# A nanobody against a bacterial DUF4258 domain-containing protein

The starting design is a 126-residue nanobody that rests its three CDR loops and part of its framework against a largely helical face of a bacterial DUF4258 domain-containing protein. All structures and binding effects here are computed predictions, not experimental measurements.

Target sequence: MPHFDFIWTPENIAHILEHGVSLEEAEDVVCFPDFTSTNSRNGRKLAYGEAATGKYLKVVYEFVDEITIYVVTAFEPEPEF

Starting nanobody: QVQLVESGGGLVQPGGSLRLSCAASGFSSEEFSSAILGWFRQAPGQGLEAVAAIQGDGSSTYYADSVKGRFTISRDNSKNTLYLQMNSLRAEDTAVYYCAAFVPSRSRLRGYLEYWGQGTLVTVSS

Here is the predicted structure of the unmutated complex.
């Protein structure tokens, strides 16, 4: 079972709430993603998956250390055609 | 029970000021002082906007670009109260303003408990 510690701040809370994403929903997707990728330029990670609430999310995050995560933003992605 | 109650909303002319308060009850002093607190607003027909947020000890704040220099968030942990000083108000500040608290969960390894007030209406109109 992966164990992550999440850092929540005034700024990142504000960003995800404006997208209609709760802290718990973002944590769900980071912990149990369908898939992930990495932006090689800035080290940011991308997680895609379904939160327990049924929302399908894209979560942008960074590792601060081996188990500590800072969520940069999260939102429901546009469908791809 | 945990409750957040906003006050201080009303009708004000452009250029005016209002001070919003959010009284928290049902929190221990440790719960309140560890919580990240925020003001959010929603105008008719629009999504929720984050206005300002503040760390438990006041060391870090966030402001939306639209309110920087005009609004000041503050908290008084001895009174379990969150404030928003709104100066130089504009018509686009018209919205229902909500107080929110994000409290670390003591019984879980991760996650926060989210609490929301009922909202207070601010109308900026000439």

Numbering is sequential along each chain and follows no antibody scheme. The binder's Ile36, Ala53, Gln55 and Tyr62 surround target Pro10, while its Phe40, Phe102 and Trp116 cover target Leu17. In CDR3, Tyr112 lies against target Trp8 and Leu23, and Arg110 forms a salt bridge with target Asp28. Each mutant is compared with its parent, the best design so far.

1. With S60F, Y62N and L109T, is binding tightened or loosened? Greatly loosened, by the look of the prediction, with no reliable pose. In the parent, CDR2's Tyr62 covers target Pro10, Glu11 and Ala14, while Ser60 and Leu109 make little contact. Losing the ring is a plausible cause, though no substitution is tested alone.

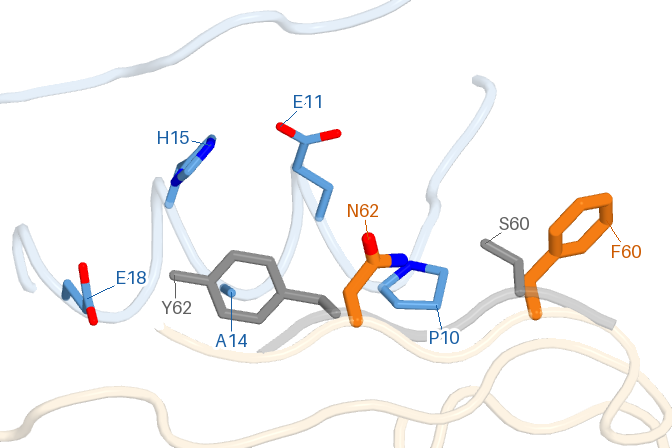
Y62N and S60F laid onto the parent's pose near target Pro10, Glu11 and Ala14, with old side chains gray, new ones orange and target residues blue. The close-ups each come from a single predicted structure, whose polar contacts are dashed; the discussion ignores those that don't recur across predictions.

2. Are I36A, Y62M and G111Y likely to hurt the interaction? Yes, they are expected to hurt it badly, and the binder cannot be placed with confidence. Alanine would shorten CDR1's reach toward target Thr9, Pro10 and Ile13, and methionine lacks the flat face of binder Tyr62.

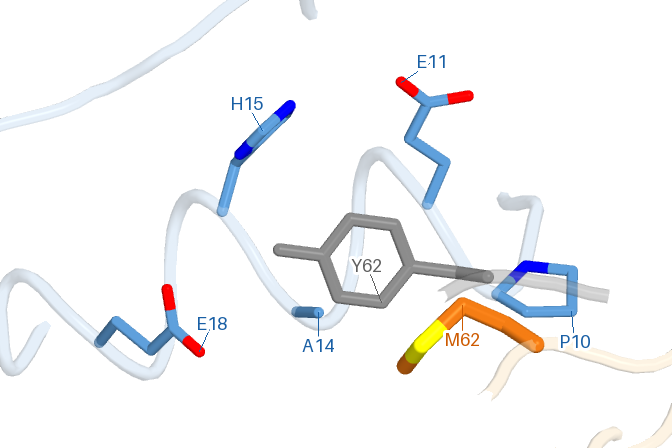
Y62M near target Pro10, Glu11 and Ala14.

3. Do Y62E and G111Y reduce the binder's affinity? Yes, predicted affinity falls sharply, again without a trustworthy pose. Binder Gly111 only grazes target Glu27 in the parent. Replacing binder Tyr62 removes a packing surface and would put an acid near target Glu11, which may repel it.

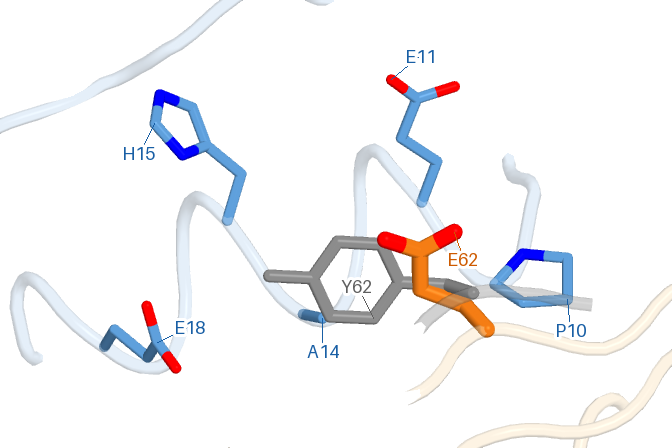
Y62E near target Pro10, Glu11 and Ala14.

4. Is the mutant with Q55N and S60D an upgrade or a downgrade? A predicted upgrade, and it becomes the parent. In CDR2, the shorter Asn55 keeps contact with target Pro10, and Asp60 settles against that ring where serine only brushed it. A closer fit around the proline may explain the gain.

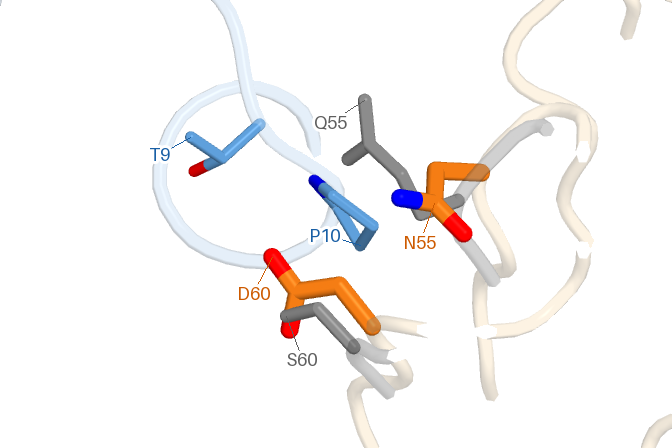
Q55N and S60D beside target Thr9 and Pro10.

5. Do L109P and Y112W push affinity up or down? Neither direction, the model suggests, so the parent stays. Binder Trp112 meets target Trp8 and Leu23 as tyrosine did, and binder Pro109 merely skims target His3. Either aromatic seems to suit position 112.

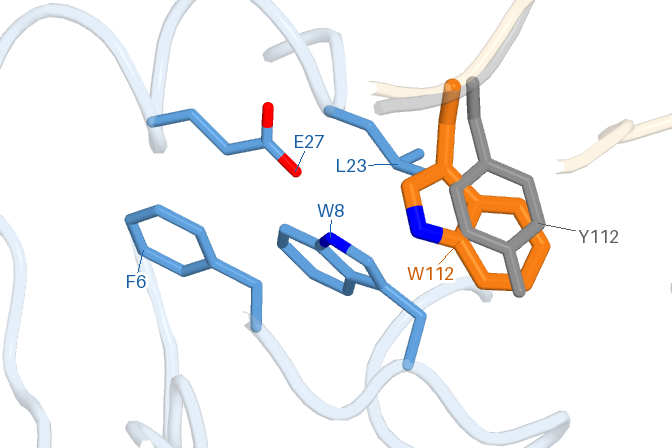
Y112W beside target Trp8 and Leu23.

6. Do I36F, Y62N and R110H cost anything in binding? Yes, much predicted binding is lost, and no dependable pose emerges. The parent's Arg110 now pairs with target Glu24, a salt bridge that mostly neutral histidine is unlikely to keep. The binder also loses the Tyr62 ring and gains bulk at 36, so the cause is unresolved.

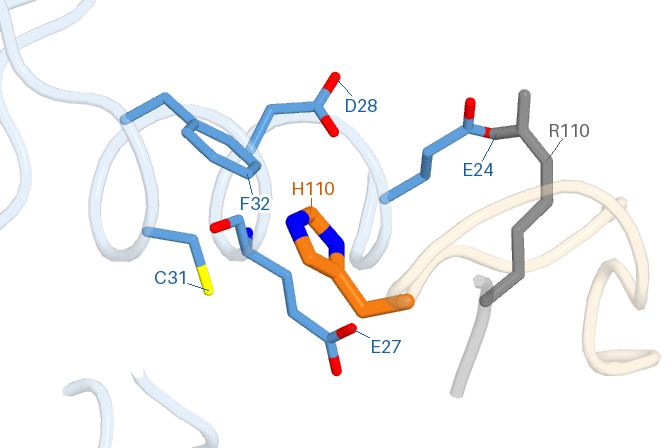
R110H near target Glu24, Glu27 and Asp28.

7. With I36V, A53R and R108S, does binding tighten or loosen? It loosens greatly in the model, leaving the pose uncertain. The parent's Ala53 sits against target Pro10, where a long, charged arginine may not fit. Valine also trims the binder's side chain at 36, while its Arg108 has little contact to lose.

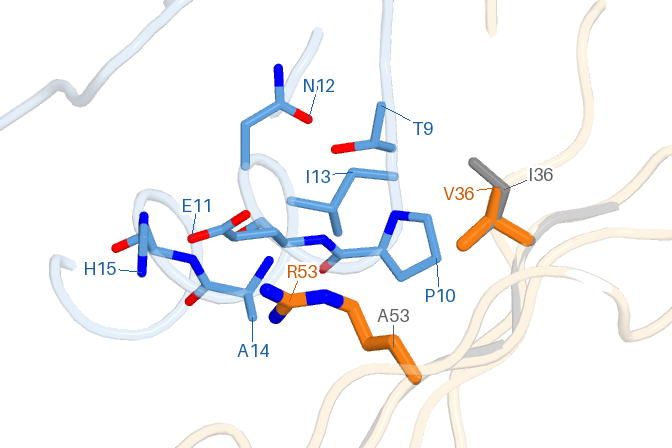
I36V and A53R laid onto the parent's pose near target Thr9, Pro10 and Ile13.

8. Are I36F, T61W and G111H likely to harm the interaction? Yes, it is predicted to weaken. Binder Phe36 keeps isoleucine's partners, Trp61 hardly engages, and His111 gains a hydrogen bond to target Glu24. However, binder Phe102 and Glu114 both lose hold of target Leu23, suggesting that added bulk shifts the interface.

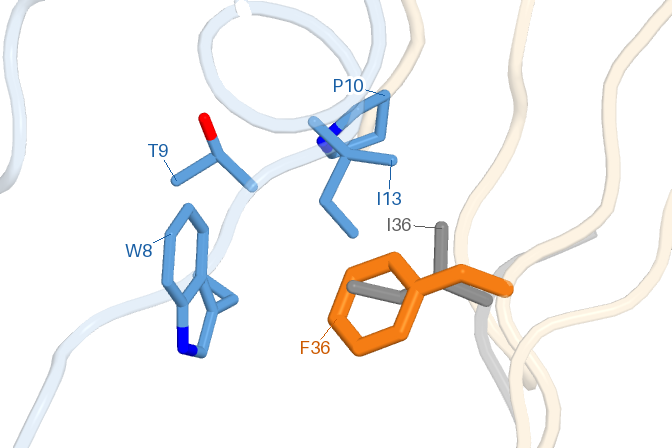
I36F beside target Trp8, Thr9, Pro10 and Ile13.

9. Do G111S and Y112W lower affinity? No, computed affinity is about the same, and the parent is kept. Binder Ser111 only brushes target Phe4, Phe6 and Glu27. Binder Trp112 retains the contacts with target Trp8 and Leu23, while binder Glu114 slips off target Ser22.

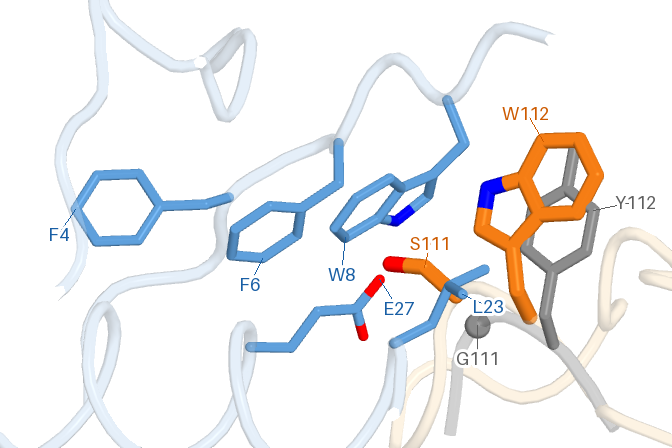
Y112W and G111S near target Phe6, Trp8, Leu23 and Glu27.

10. Is the mutant with I36S, G111K and E114Q an upgrade or a downgrade? A downgrade in predicted binding. Binder Lys111 gains a salt bridge to target Glu27, but small, polar Ser36 gives up most of isoleucine's packing, and Gln114 loses the hydrogen bond to target Leu23's backbone. The losses apparently outweigh the new charge pair.

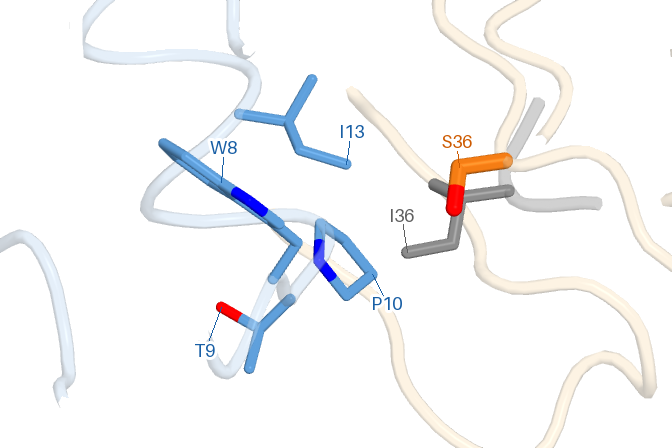
I36S near target Trp8, Thr9, Pro10 and Ile13.

11. Do L109P, R110G and G111S move affinity up or down? Up, as modelled, making this mutant the parent. Binder Gly110 trades arginine's salt bridge with target Glu24 for a backbone-to-backbone hydrogen bond with target Phe6. The binder's Ser111 and Tyr112 backbone both bond to target Glu27. Since L109P and G111S each appear in earlier neutral mutants, glycine's flexibility may let the loop refit, though the three could act together.

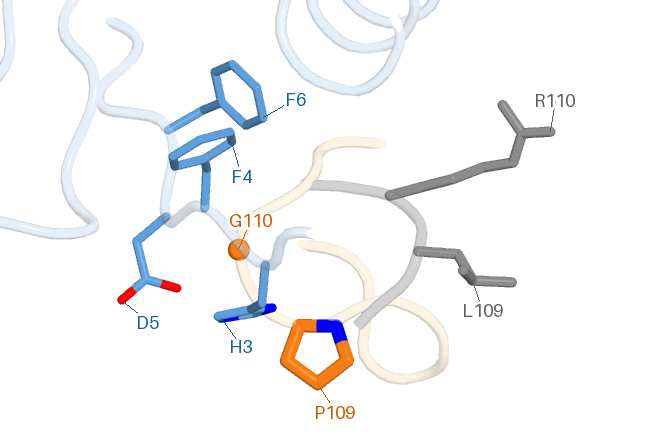
R110G and L109P near target His3 through Phe6, with the old binder laid onto the new pose.

12. Do T61A, P109S and G110T cost any binding? Yes, a loss is predicted. Binder Thr110 rests on target Glu24 instead of bonding to target Phe6, and binder Tyr112 loses its bond to target Glu27. Binder positions 61 and 109 lose only glancing contacts. Replacing proline and glycine probably reshapes the loop.

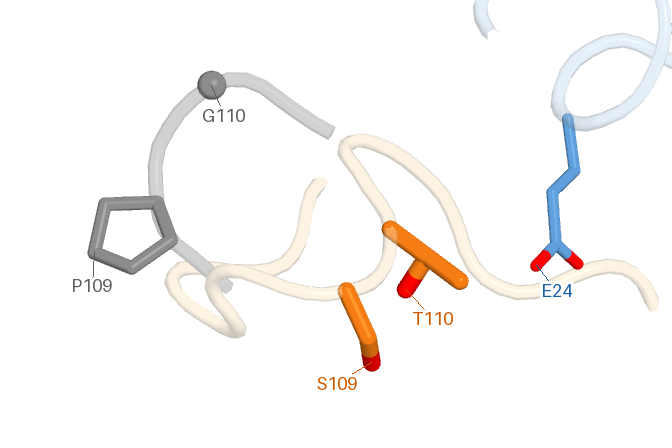
G110T and P109S with target Glu24, the old binder laid onto the new pose.

13. With N55Q, D60T and G110R, is binding tighter or looser? Far looser, according to the prediction. Both CDR2 replacements still meet target Pro10, but binder Arg110 loses the backbone bond to target Phe6, and the next two residues lose their bonds to target Glu27. The damage seems to lie mainly in CDR3.

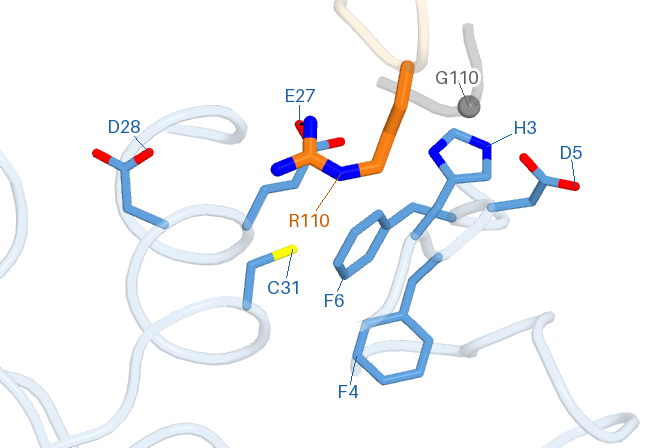
G110R near target Phe6, Glu27, Asp28 and Cys31.

14. Are A53I, G110F and S111Y likely to hurt the interaction? Yes, severely, in the model. The binder's Phe110 and Tyr111 lose the hydrogen bonds to target Phe6 and Glu27, respectively. Binder Ile53 reaches more of the helix, but binder Ile36 comes off target Thr9 and Pro10, which suggests crowding.

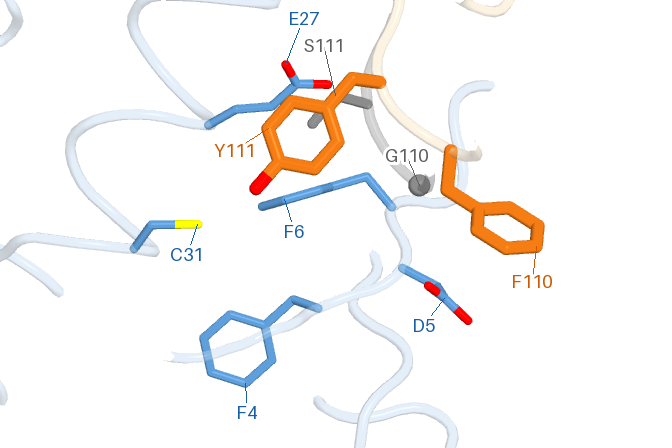
G110F and S111Y near target Phe6 and Glu27.

15. Do N55D, G110D and E114D reduce affinity? Yes, predicted affinity drops steeply. Binder Asp55 still meets target Pro10. Binder Asp110 bonds to target His3 in place of Phe6, but sits near the like charge of target Asp5. The binder's shorter Asp114 no longer reaches target Leu23, and the bonds to target Glu27 disappear too.

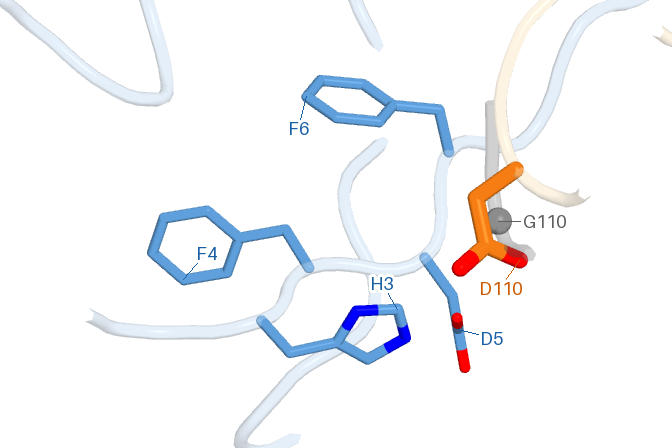
G110D near target His3, Asp5 and Phe6.

16. Is the mutant with D60I, Y62I and F102M an upgrade or a downgrade? A large predicted downgrade, with no convincing pose. It alters two partners of target Pro10 and removes the binder's Phe102 ring from target Ile13, Leu17 and Leu23. Hydrophobicity alone may not replace aromatic shape.

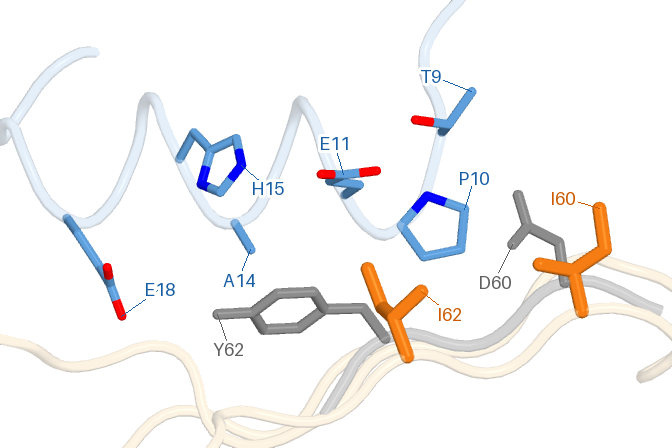
Y62I and D60I laid onto the parent's pose near target Pro10, Glu11 and Ala14.

17. Do V103A, S111Y and Y112W push affinity up or down? Up, by prediction, and all three are carried forward. Binder Tyr111 exchanges serine's bond to target Glu27 for broad packing over target Met1, Phe6, Glu27 and Cys31, plus a hydrogen bond to target Pro2's backbone. Binder Trp112 adds a bond to target Phe6's backbone, while position 103 still makes no steady contact. S111Y also occurs in much poorer mutants and Y112W in neutral ones, so any benefit may depend on the Gly110 loop.

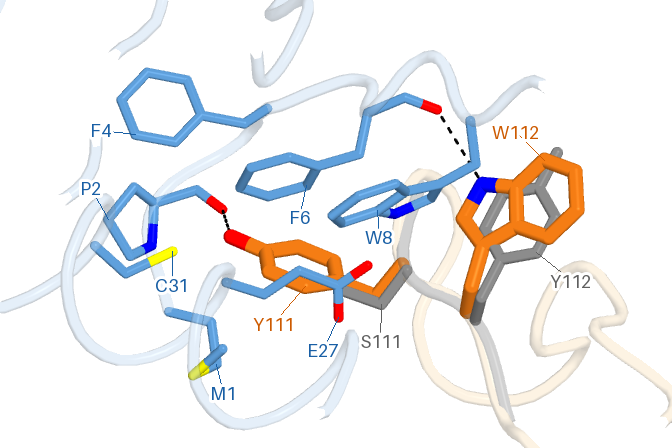
Y112W and S111Y among target Met1, Pro2, Phe6, Trp8, Glu27 and Cys31.

18. Do I36L, D60G and G110N cost anything in binding? Yes, the expected loss is large. Binder Leu36 keeps the same partners, but Gly60 has no side chain to lay against target Pro10. Binder Asn110 loses the bond to target Phe6, and binder Tyr111 leaves target Met1 and Pro2 while gaining Glu24, again suggesting a displaced loop.

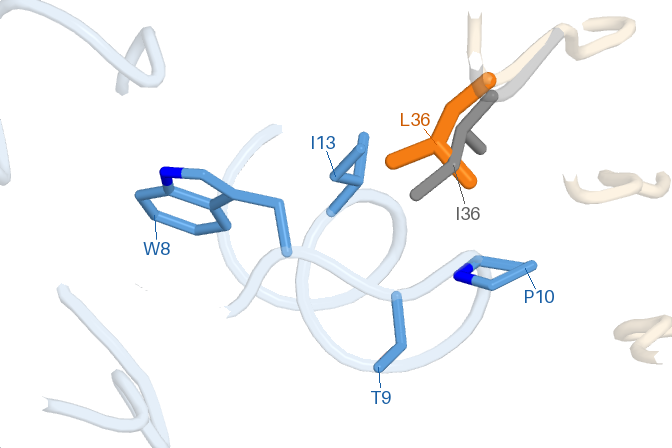
I36L beside target Trp8, Thr9, Pro10 and Ile13.

The best design overall is mutant 17, which carries Q55N, S60D, V103A, L109P, R110G, G111Y and Y112W relative to the start. It is predicted to bind far better than the starting design, with a confidently modelled interface.

Final nanobody: QVQLVESGGGLVQPGGSLRLSCAASGFSSEEFSSAILGWFRQAPGQGLEAVAAINGDGSDTYYADSVKGRFTISRDNSKNTLYLQMNSLRAEDTAVYYCAAFAPSRSRPGYWLEYWGQGTLVTVSS

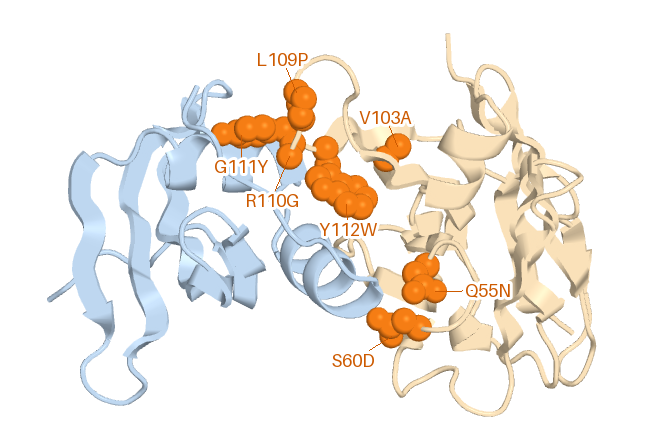
The final complex, with the target pale blue, the binder pale orange and side chains that differ from the start as orange spheres.

Against this target, the predictions favor a close fit around target Pro10, made by the binder's branched Ile36, small Ala53, short polar Asn55 and Asp60, and aromatic Tyr62. Large hydrophobic rings at binder positions 40, 102 and 116 cover target Ile13, Leu17 and Leu23. Binder Ala50 offers its backbone to target Glu18, and binder Glu114 has the length and chemistry to bond to target Leu23's backbone. In CDR3, the favored arrangement is Pro109 and Gly110, with the glycine backbone paired to target Phe6, followed by aromatics at 111 and 112 that both pack and form hydrogen bonds.

The predictions argue against replacing binder Tyr62 or Gly110, enlarging Ala53, or changing Ile36 or Glu114, although each warning rests on mutants with several substitutions. They also disfavor gaining a salt bridge or hydrogen bond at the expense of established packing and backbone contacts.